A glutamate on one strand of the target stands out in this binding site, offering both a charged side chain and backbone groups for hydrogen bonding. The target is GrlR, a negative regulator of type III secretion, from an unclassified Bosea, and the binder is a nanobody. All structures and effects on binding described here are computed, not measured.

Target sequence: MSVQAGTYRASFMTPLGAGTGVIVIQEGKARGGDSAMMYVGTYEEDDSSISAILTVTRHSNTPGIQSVFGVDNITAQFRGQVNGSLIELRGSSPQAPGIEMRATLTRLAD

Starting nanobody: QVQLVEYGGGSVQAGGYLRLSCVASGSNLDILFMGWYRQAPGKERELVASILRRGTTIYADSVKGRFTISRDNAKNTVYLQMNSLKPEDTAVYYCAADDKYDDFRWYWGQGTQVTVSS

Residues are numbered sequentially along each chain, not by an antibody scheme. The glutamate is the target's Glu44, which lies against the nanobody's CDR2 loop. CDR1 sits near the target's Ile53 and Gln77, while CDR3 reaches its Arg79, Arg90 and Ser92. Every mutation is in the nanobody, and each trial is compared with the parent sequence, meaning the best design so far.

Trial 1. What happens with Arg54Asn in CDR2 and Phe104Val in CDR3?

Result: Predicted affinity falls sharply, and the variant has no reliable pose. In the parent, Arg54 hydrogen-bonds with the target's Glu44 and Glu45 and forms a salt bridge to its Asp46, while Phe104 lies against the target's Arg79, Arg90, Gly91 and Ser92. Both replacements are shorter and may leave gaps, but their effects cannot be separated.

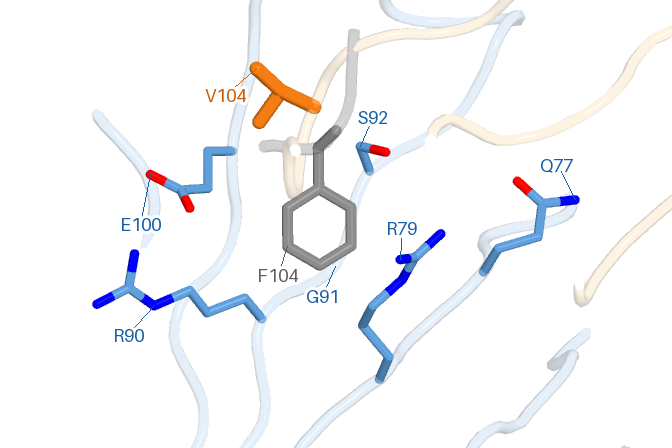
Phe104Val near the target's Arg79, Arg90 and Ser92, with the old side chain gray, the new one orange and target residues blue. Dashes in these pictures mark polar contacts in a single prediction; the text counts only contacts that most of the models share.

Trial 2. How does Leu52Phe in CDR2 fare alongside Asp99Asn in CDR3?

Result: Predicted binding is essentially unchanged, so the parent stays. Like the leucine, Phe52 touches the target's Glu44, Ser51, Ala52 and Ile53, though it trades Tyr43 for Thr42. Asp99 only grazes the target's Arg79, whereas Asn99 makes a backbone hydrogen bond with it. Small losses elsewhere in CDR2 may offset that gain.

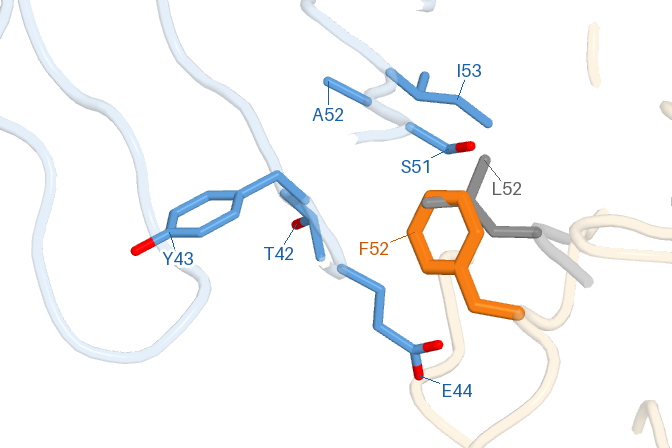
Leu52Phe beside the target's Thr42, Glu44 and Ile53.

Trial 3. What does Trp106Gln do in CDR3?

Result: The variant is predicted to bind about as well as the parent and is not kept. Gln106 loses the tryptophan's contact with the target's Gln77, but still hydrogen-bonds to its Ser92 and touches its Ser93 and Pro94. Glutamine, like tryptophan, carries a side-chain NH donor, which may be why it can stand in for the large ring.

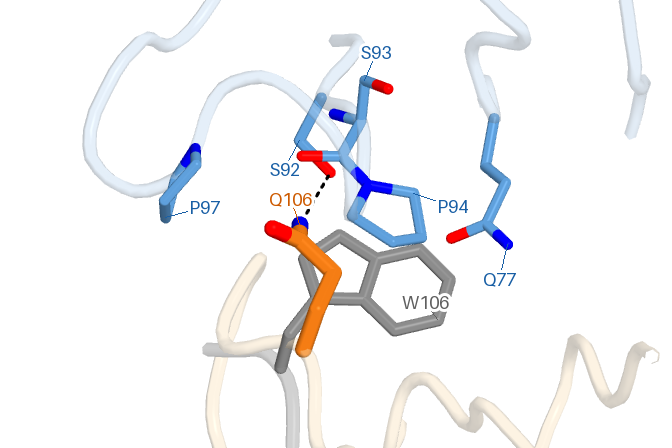
Trp106Gln with the target's Gln77, Ser92 and Pro94.

Trial 4. What is the effect of Lys100Ser in CDR3?

Result: Predicted affinity holds steady, and the parent is retained. Lys100 makes a backbone hydrogen bond with the target's Arg79, which Ser100 hardly reaches, and a few CDR1 and CDR2 contacts rearrange. The lysine's length and charge appear to add little.

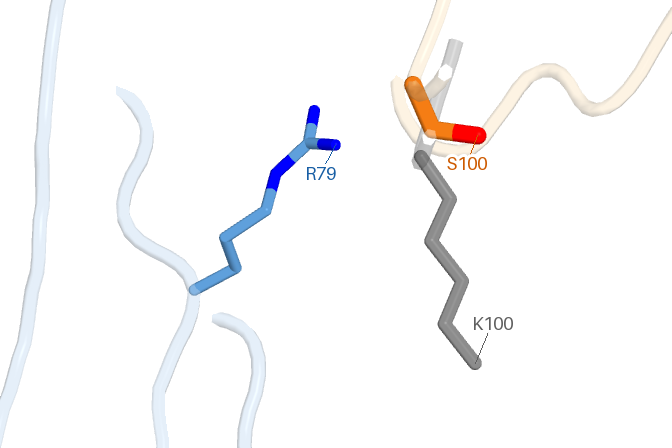
Lys100Ser next to the target's Arg79.

Trial 5. How does the design respond to Phe104Glu in CDR3?

Result: This mutation is expected to reduce affinity, and it leaves the pose uncertain. A glutamate might seem a natural partner for the target's Arg79 and Arg90, but the phenylalanine offers them a broad nonpolar face and also covers the target's Gly91 and Ser92. Putting a charge in that space probably costs more than any new salt bridge returns.

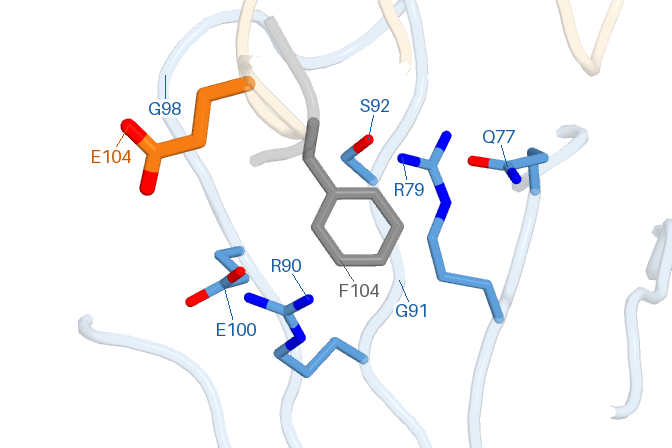
Phe104Glu among the target's Arg79, Arg90, Ser92 and Glu100.

Trial 6. What follows from Phe33His in CDR1 together with Leu52Asn in CDR2?

Result: Predicted binding is far weaker, and no dependable pose emerges. The parent's Phe33 and Leu52 both cover the target's Ala52 and Ile53, and Phe33 extends to its Gln77 and Phe78. Making both residues polar plausibly breaks up a hydrophobic cluster, although neither mutation can be blamed individually.

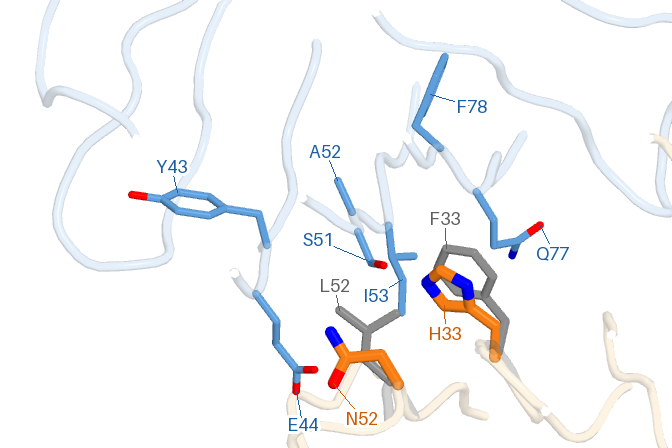
Phe33His and Leu52Asn, overlaid on the parent's pose, near the target's Ala52, Ile53 and Gln77.

Trial 7. And what of Leu52Met in CDR2?

Result: No real change in affinity is predicted, and the parent stands. Met52 meets the same target residues as the leucine: Tyr43, Glu44, Ser51, Ala52 and Ile53. With trial 2, this suggests that the patch accepts hydrophobic side chains of several shapes.

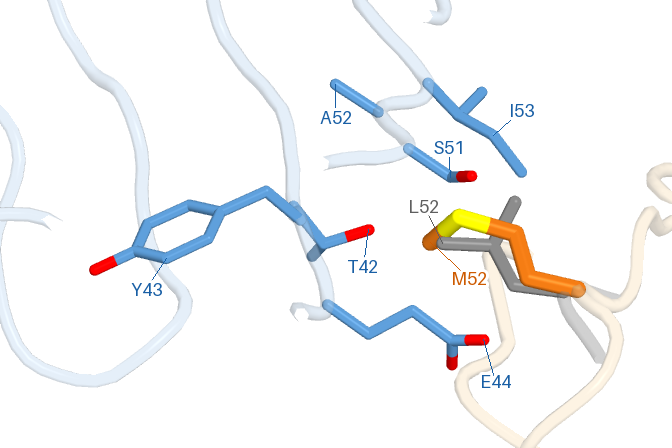
Leu52Met against the target's Tyr43, Glu44 and Ile53.

Trial 8. What does Phe33Tyr do in CDR1?

Result: The variant is predicted to bind much as the parent does, so it is set aside. Tyr33 stays against the target's Ile53 and Gln77 but gives up the phenylalanine's contacts with its Ala52 and Phe78. The ring seems to do enough even with a hydroxyl attached.

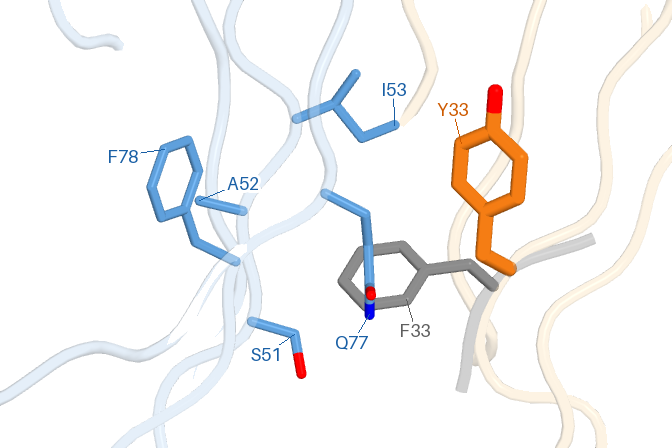
Phe33Tyr beside the target's Ile53, Gln77 and Phe78.

Trial 9. How does Thr56Ser in CDR2 compare?

Result: Predicted affinity rises, and this variant becomes the parent sequence. Ser56 keeps everything the threonine does, touching the target's Thr42 and Glu44 and making both hydrogen bonds to Glu44. Meanwhile the nanobody's Leu52 gains contact with the target's Thr42, and its Ile58 with the target's Gly41. Removing a methyl group while keeping the hydroxyl may let the loop settle closer to the strand.

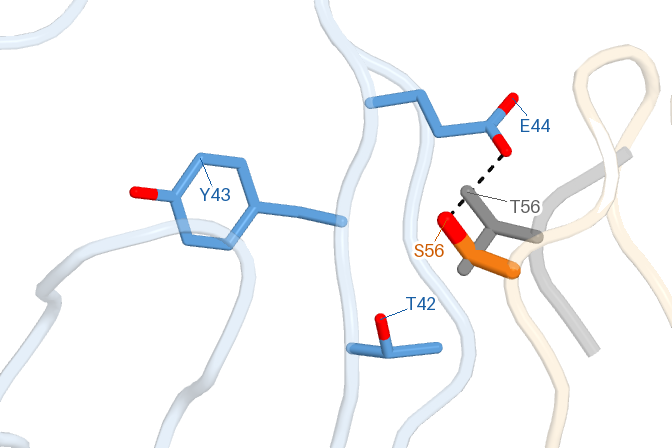
Thr56Ser facing the target's Thr42, Tyr43 and Glu44.

Trial 10. What happens when Leu52Phe in CDR2 is paired with Trp106Tyr in CDR3?

Result: The pair is predicted to bind much worse, with no trustworthy pose. In the parent, Leu52 spans the target's Thr42 to Glu44 and Ser51 to Ile53, and Trp106 hydrogen-bonds to the target's Ser92. Phe52 is tolerated in trial 2 and Gln106 in trial 3, so the contacts offer no clear explanation. Tyr106, the combination or the new Ser56 background could be responsible.

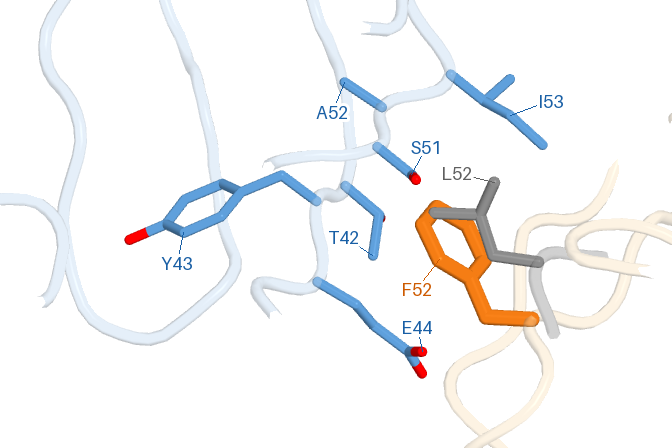
Leu52Phe near the target's Thr42, Ser51 and Ile53.

Trial 11. What is the effect of Phe104Trp in CDR3?

Result: Predicted binding stays level, and the parent is unchanged. Trp104 keeps the phenylalanine's contacts with the target's Arg79, Arg90, Gly91 and Ser92 and extends to its Gln77 and Phe78. There appears to be room for a larger ring, but covering more surface brings no evident benefit.

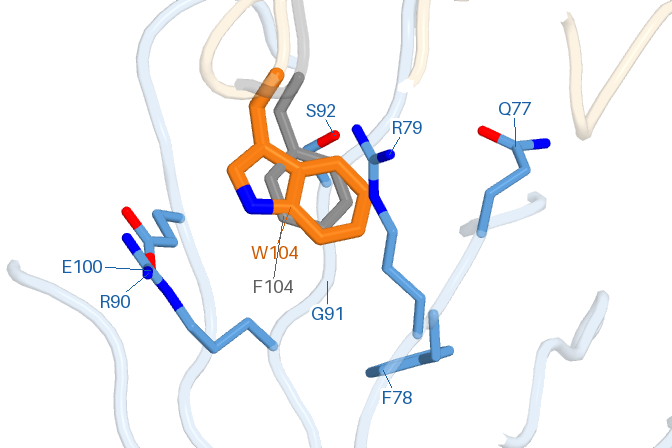
Phe104Trp with the target's Gln77, Phe78, Arg79 and Arg90.

Trial 12. What does Ser56Phe do in CDR2?

Result: It is expected to reduce affinity greatly, and the binder can no longer be placed with confidence. Phenylalanine lacks the hydroxyl that Ser56 offers to the target's Glu44. It also brings a bulky ring to a spot where serine outperforms threonine, so crowding may compound the lost hydrogen bond.

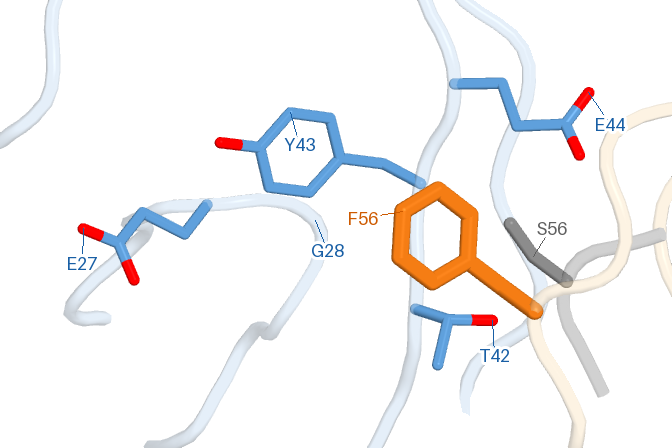
Ser56Phe beside the target's Thr42, Tyr43 and Glu44.

Trial 13. How does Ser56Phe fare in combination with Asp103Tyr in CDR3?

Result: Predicted affinity falls steeply here too, again without a reliable pose. Besides the change facing the target's Glu44, the variant removes the charge behind Asp103's salt bridge to the target's Arg90. Ser56Phe alone causes a large predicted loss, so this says little about Tyr103 except that it provides no rescue.

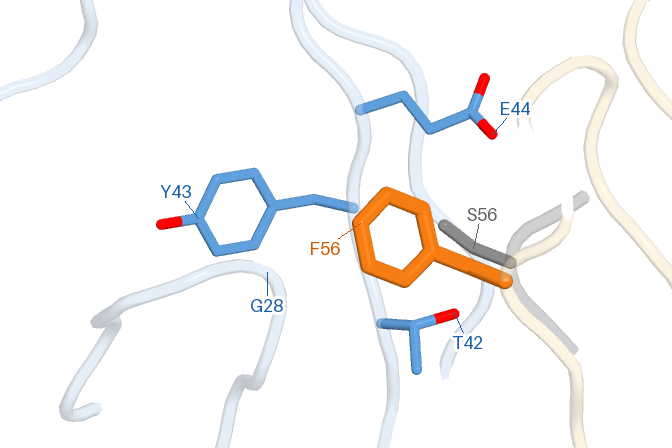
Ser56Phe near the target's Gly28, Thr42 and Glu44.

Trial 14. What comes of Leu52Ile and Arg54Lys, both in CDR2?

Result: The variant is predicted to bind better, and both mutations enter the parent sequence. Ile52 keeps the leucine's contacts except the one with the target's Thr42. Lys54, like the arginine, lies along the target's Glu44 and hydrogen-bonds with it and with the backbone of Glu45. The nanobody's Leu32 also gains the target's Ser51. Hydrophobicity and charge are preserved, but such small contact changes do not explain the gain or show which mutation drives it.

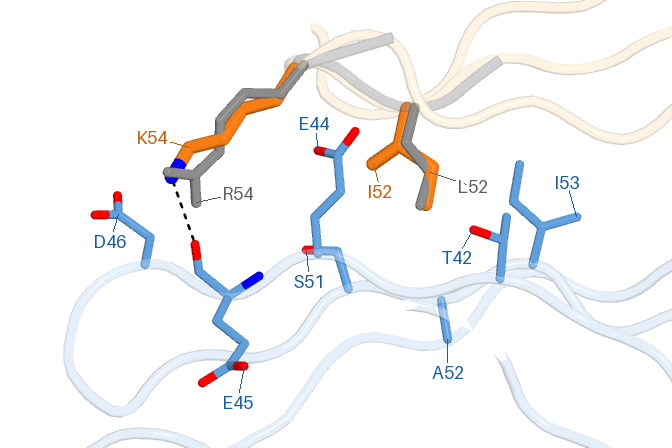
Leu52Ile and Arg54Lys with the target's Glu44, Glu45 and Ile53.

Trial 15. How does the design respond to Phe33Leu in CDR1?

Result: Predicted binding is much weaker. Phe33 touches the target's Ser51, Ala52, Ile53, Gln77 and Phe78, whereas Leu33 reaches only Ile53 and Gln77. New hydrogen bonds from the nanobody's Arg53 and Asp98 do not compensate. Tyr33 keeps those same two contacts in trial 8 with no predicted penalty, so the size or flatness of an aromatic ring probably matters more than which residues it reaches.

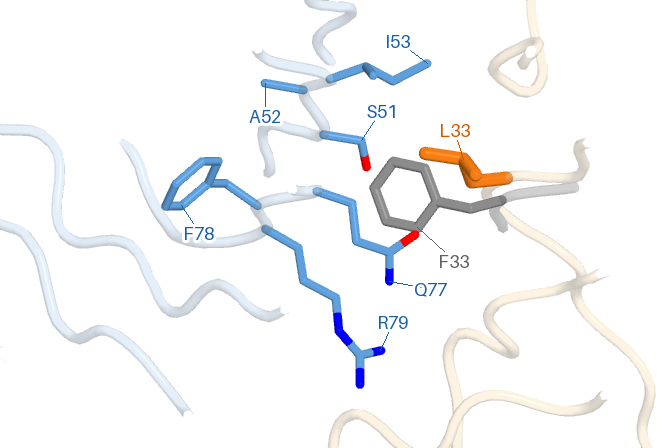
Phe33Leu against the target's Ala52, Ile53, Gln77 and Phe78.

Trial 16. What do Lys100Ser and Asp103Thr do together in CDR3?

Result: Predicted affinity is about the same, and neither mutation is carried forward. Ser100 this time retains the backbone hydrogen bond with the target's Arg79. Thr103 loses the aspartate's salt bridge to the target's Arg90 and finds no lasting contact in its place. That bridge seems dispensable, as solvent-exposed ones often are.

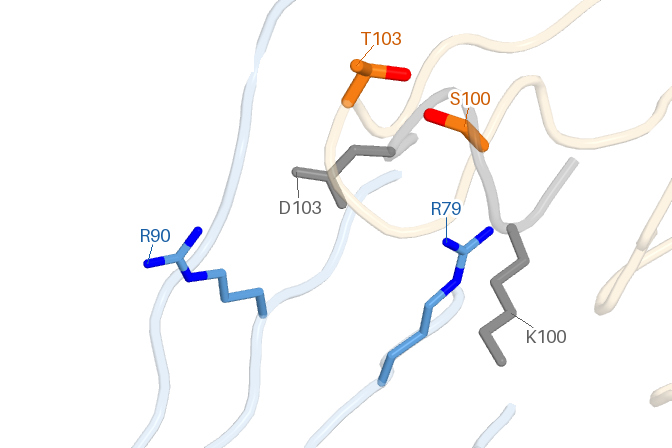
Lys100Ser and Asp103Thr near the target's Arg79 and Arg90.

Trial 17. What happens with Lys54Val in CDR2 and Asp103Asn in CDR3?

Result: This variant is predicted to bind far worse and has no convincing pose. Valine is uncharged and too short to mimic the lysine's reach along the target's Glu44 to the backbone of Glu45. Asn103 cannot form the salt bridge to the target's Arg90, but trial 16 suggests that loss is affordable. Suspicion therefore falls on Lys54Val, although it is not tested alone.

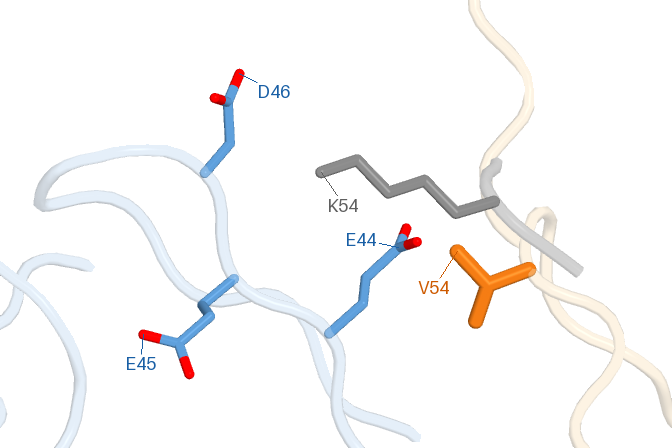
Lys54Val beside the target's Glu44, Glu45 and Asp46.

Trial 18. How do the neighboring CDR3 mutations Asp103Pro and Phe104Ile fare?

Result: Together they are expected to enhance affinity, and both are kept. In place of the salt bridge, Pro103 rests against the target's Arg90 and Glu100 and makes a backbone hydrogen bond with its Ser92. Ile104 leaves the phenylalanine's site around the target's Arg79 and Arg90 and meets its Gly98 and Glu100. Proline restricts the backbone and may favor this new arrangement, but the credit belongs to the pair.

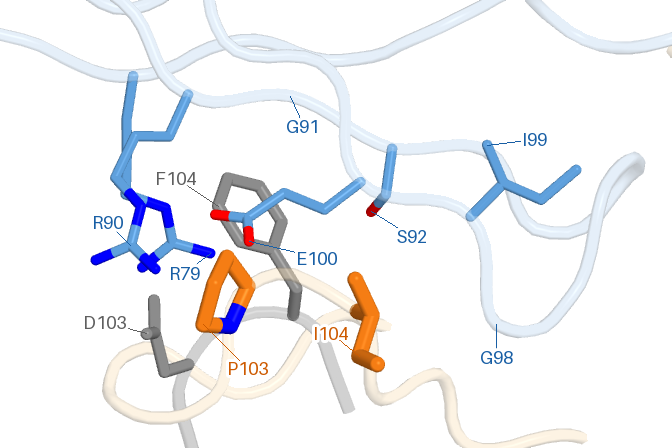
Asp103Pro and Phe104Ile with the target's Arg90, Ser92, Gly98 and Glu100.

The best design overall is that of trial 18, carrying Leu52Ile, Arg54Lys, Thr56Ser, Asp103Pro and Phe104Ile. It is predicted to bind far better than the starting nanobody, and its interface is modelled with confidence.

Final nanobody: QVQLVEYGGGSVQAGGYLRLSCVASGSNLDILFMGWYRQAPGKERELVASIIRKGSTIYADSVKGRFTISRDNAKNTVYLQMNSLKPEDTAVYYCAADDKYDPIRWYWGQGTQVTVSS

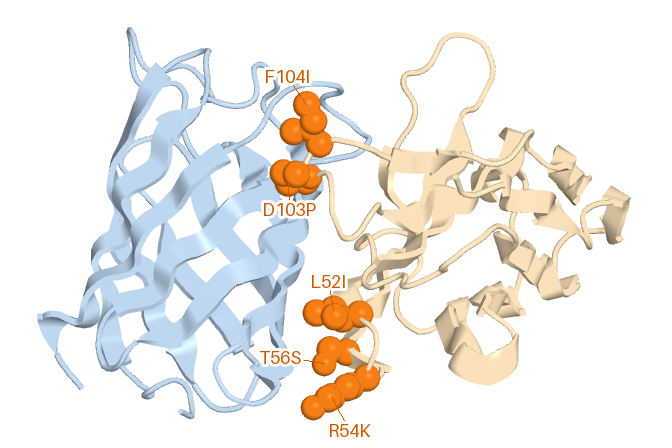
The final complex, with the target pale blue, the nanobody pale orange and the side chains that differ from the start as orange spheres.

For this target, the predictions favor a CDR2 that hydrogen-bonds closely to the strand bearing Glu44. That means a small hydroxyl residue at nanobody position 56, preferably serine, and probably a long, positive side chain at 54. Over the target's Ala52 and Ile53, they favor an aromatic ring at nanobody position 33 and a hydrophobic residue at 52, with isoleucine in the best design.

CDR3 appears more adaptable. Nanobody position 104 suits a nonpolar residue, either an aromatic one against the target's arginines or isoleucine paired with Pro103. Position 106 accepts tryptophan or glutamine as a partner for the target's Ser92. The nanobody's Asp98 keeps its salt bridge to the target's Arg79, though its importance is untested, while Lys100 and Asp103 seem replaceable.

The predictions argue against leucine at nanobody position 33, phenylalanine at 56 and glutamate at 104. On the less direct evidence of paired mutations, they also discourage short, uncharged residues at 54, polar residues at both 33 and 52, and Phe52 combined with Tyr106.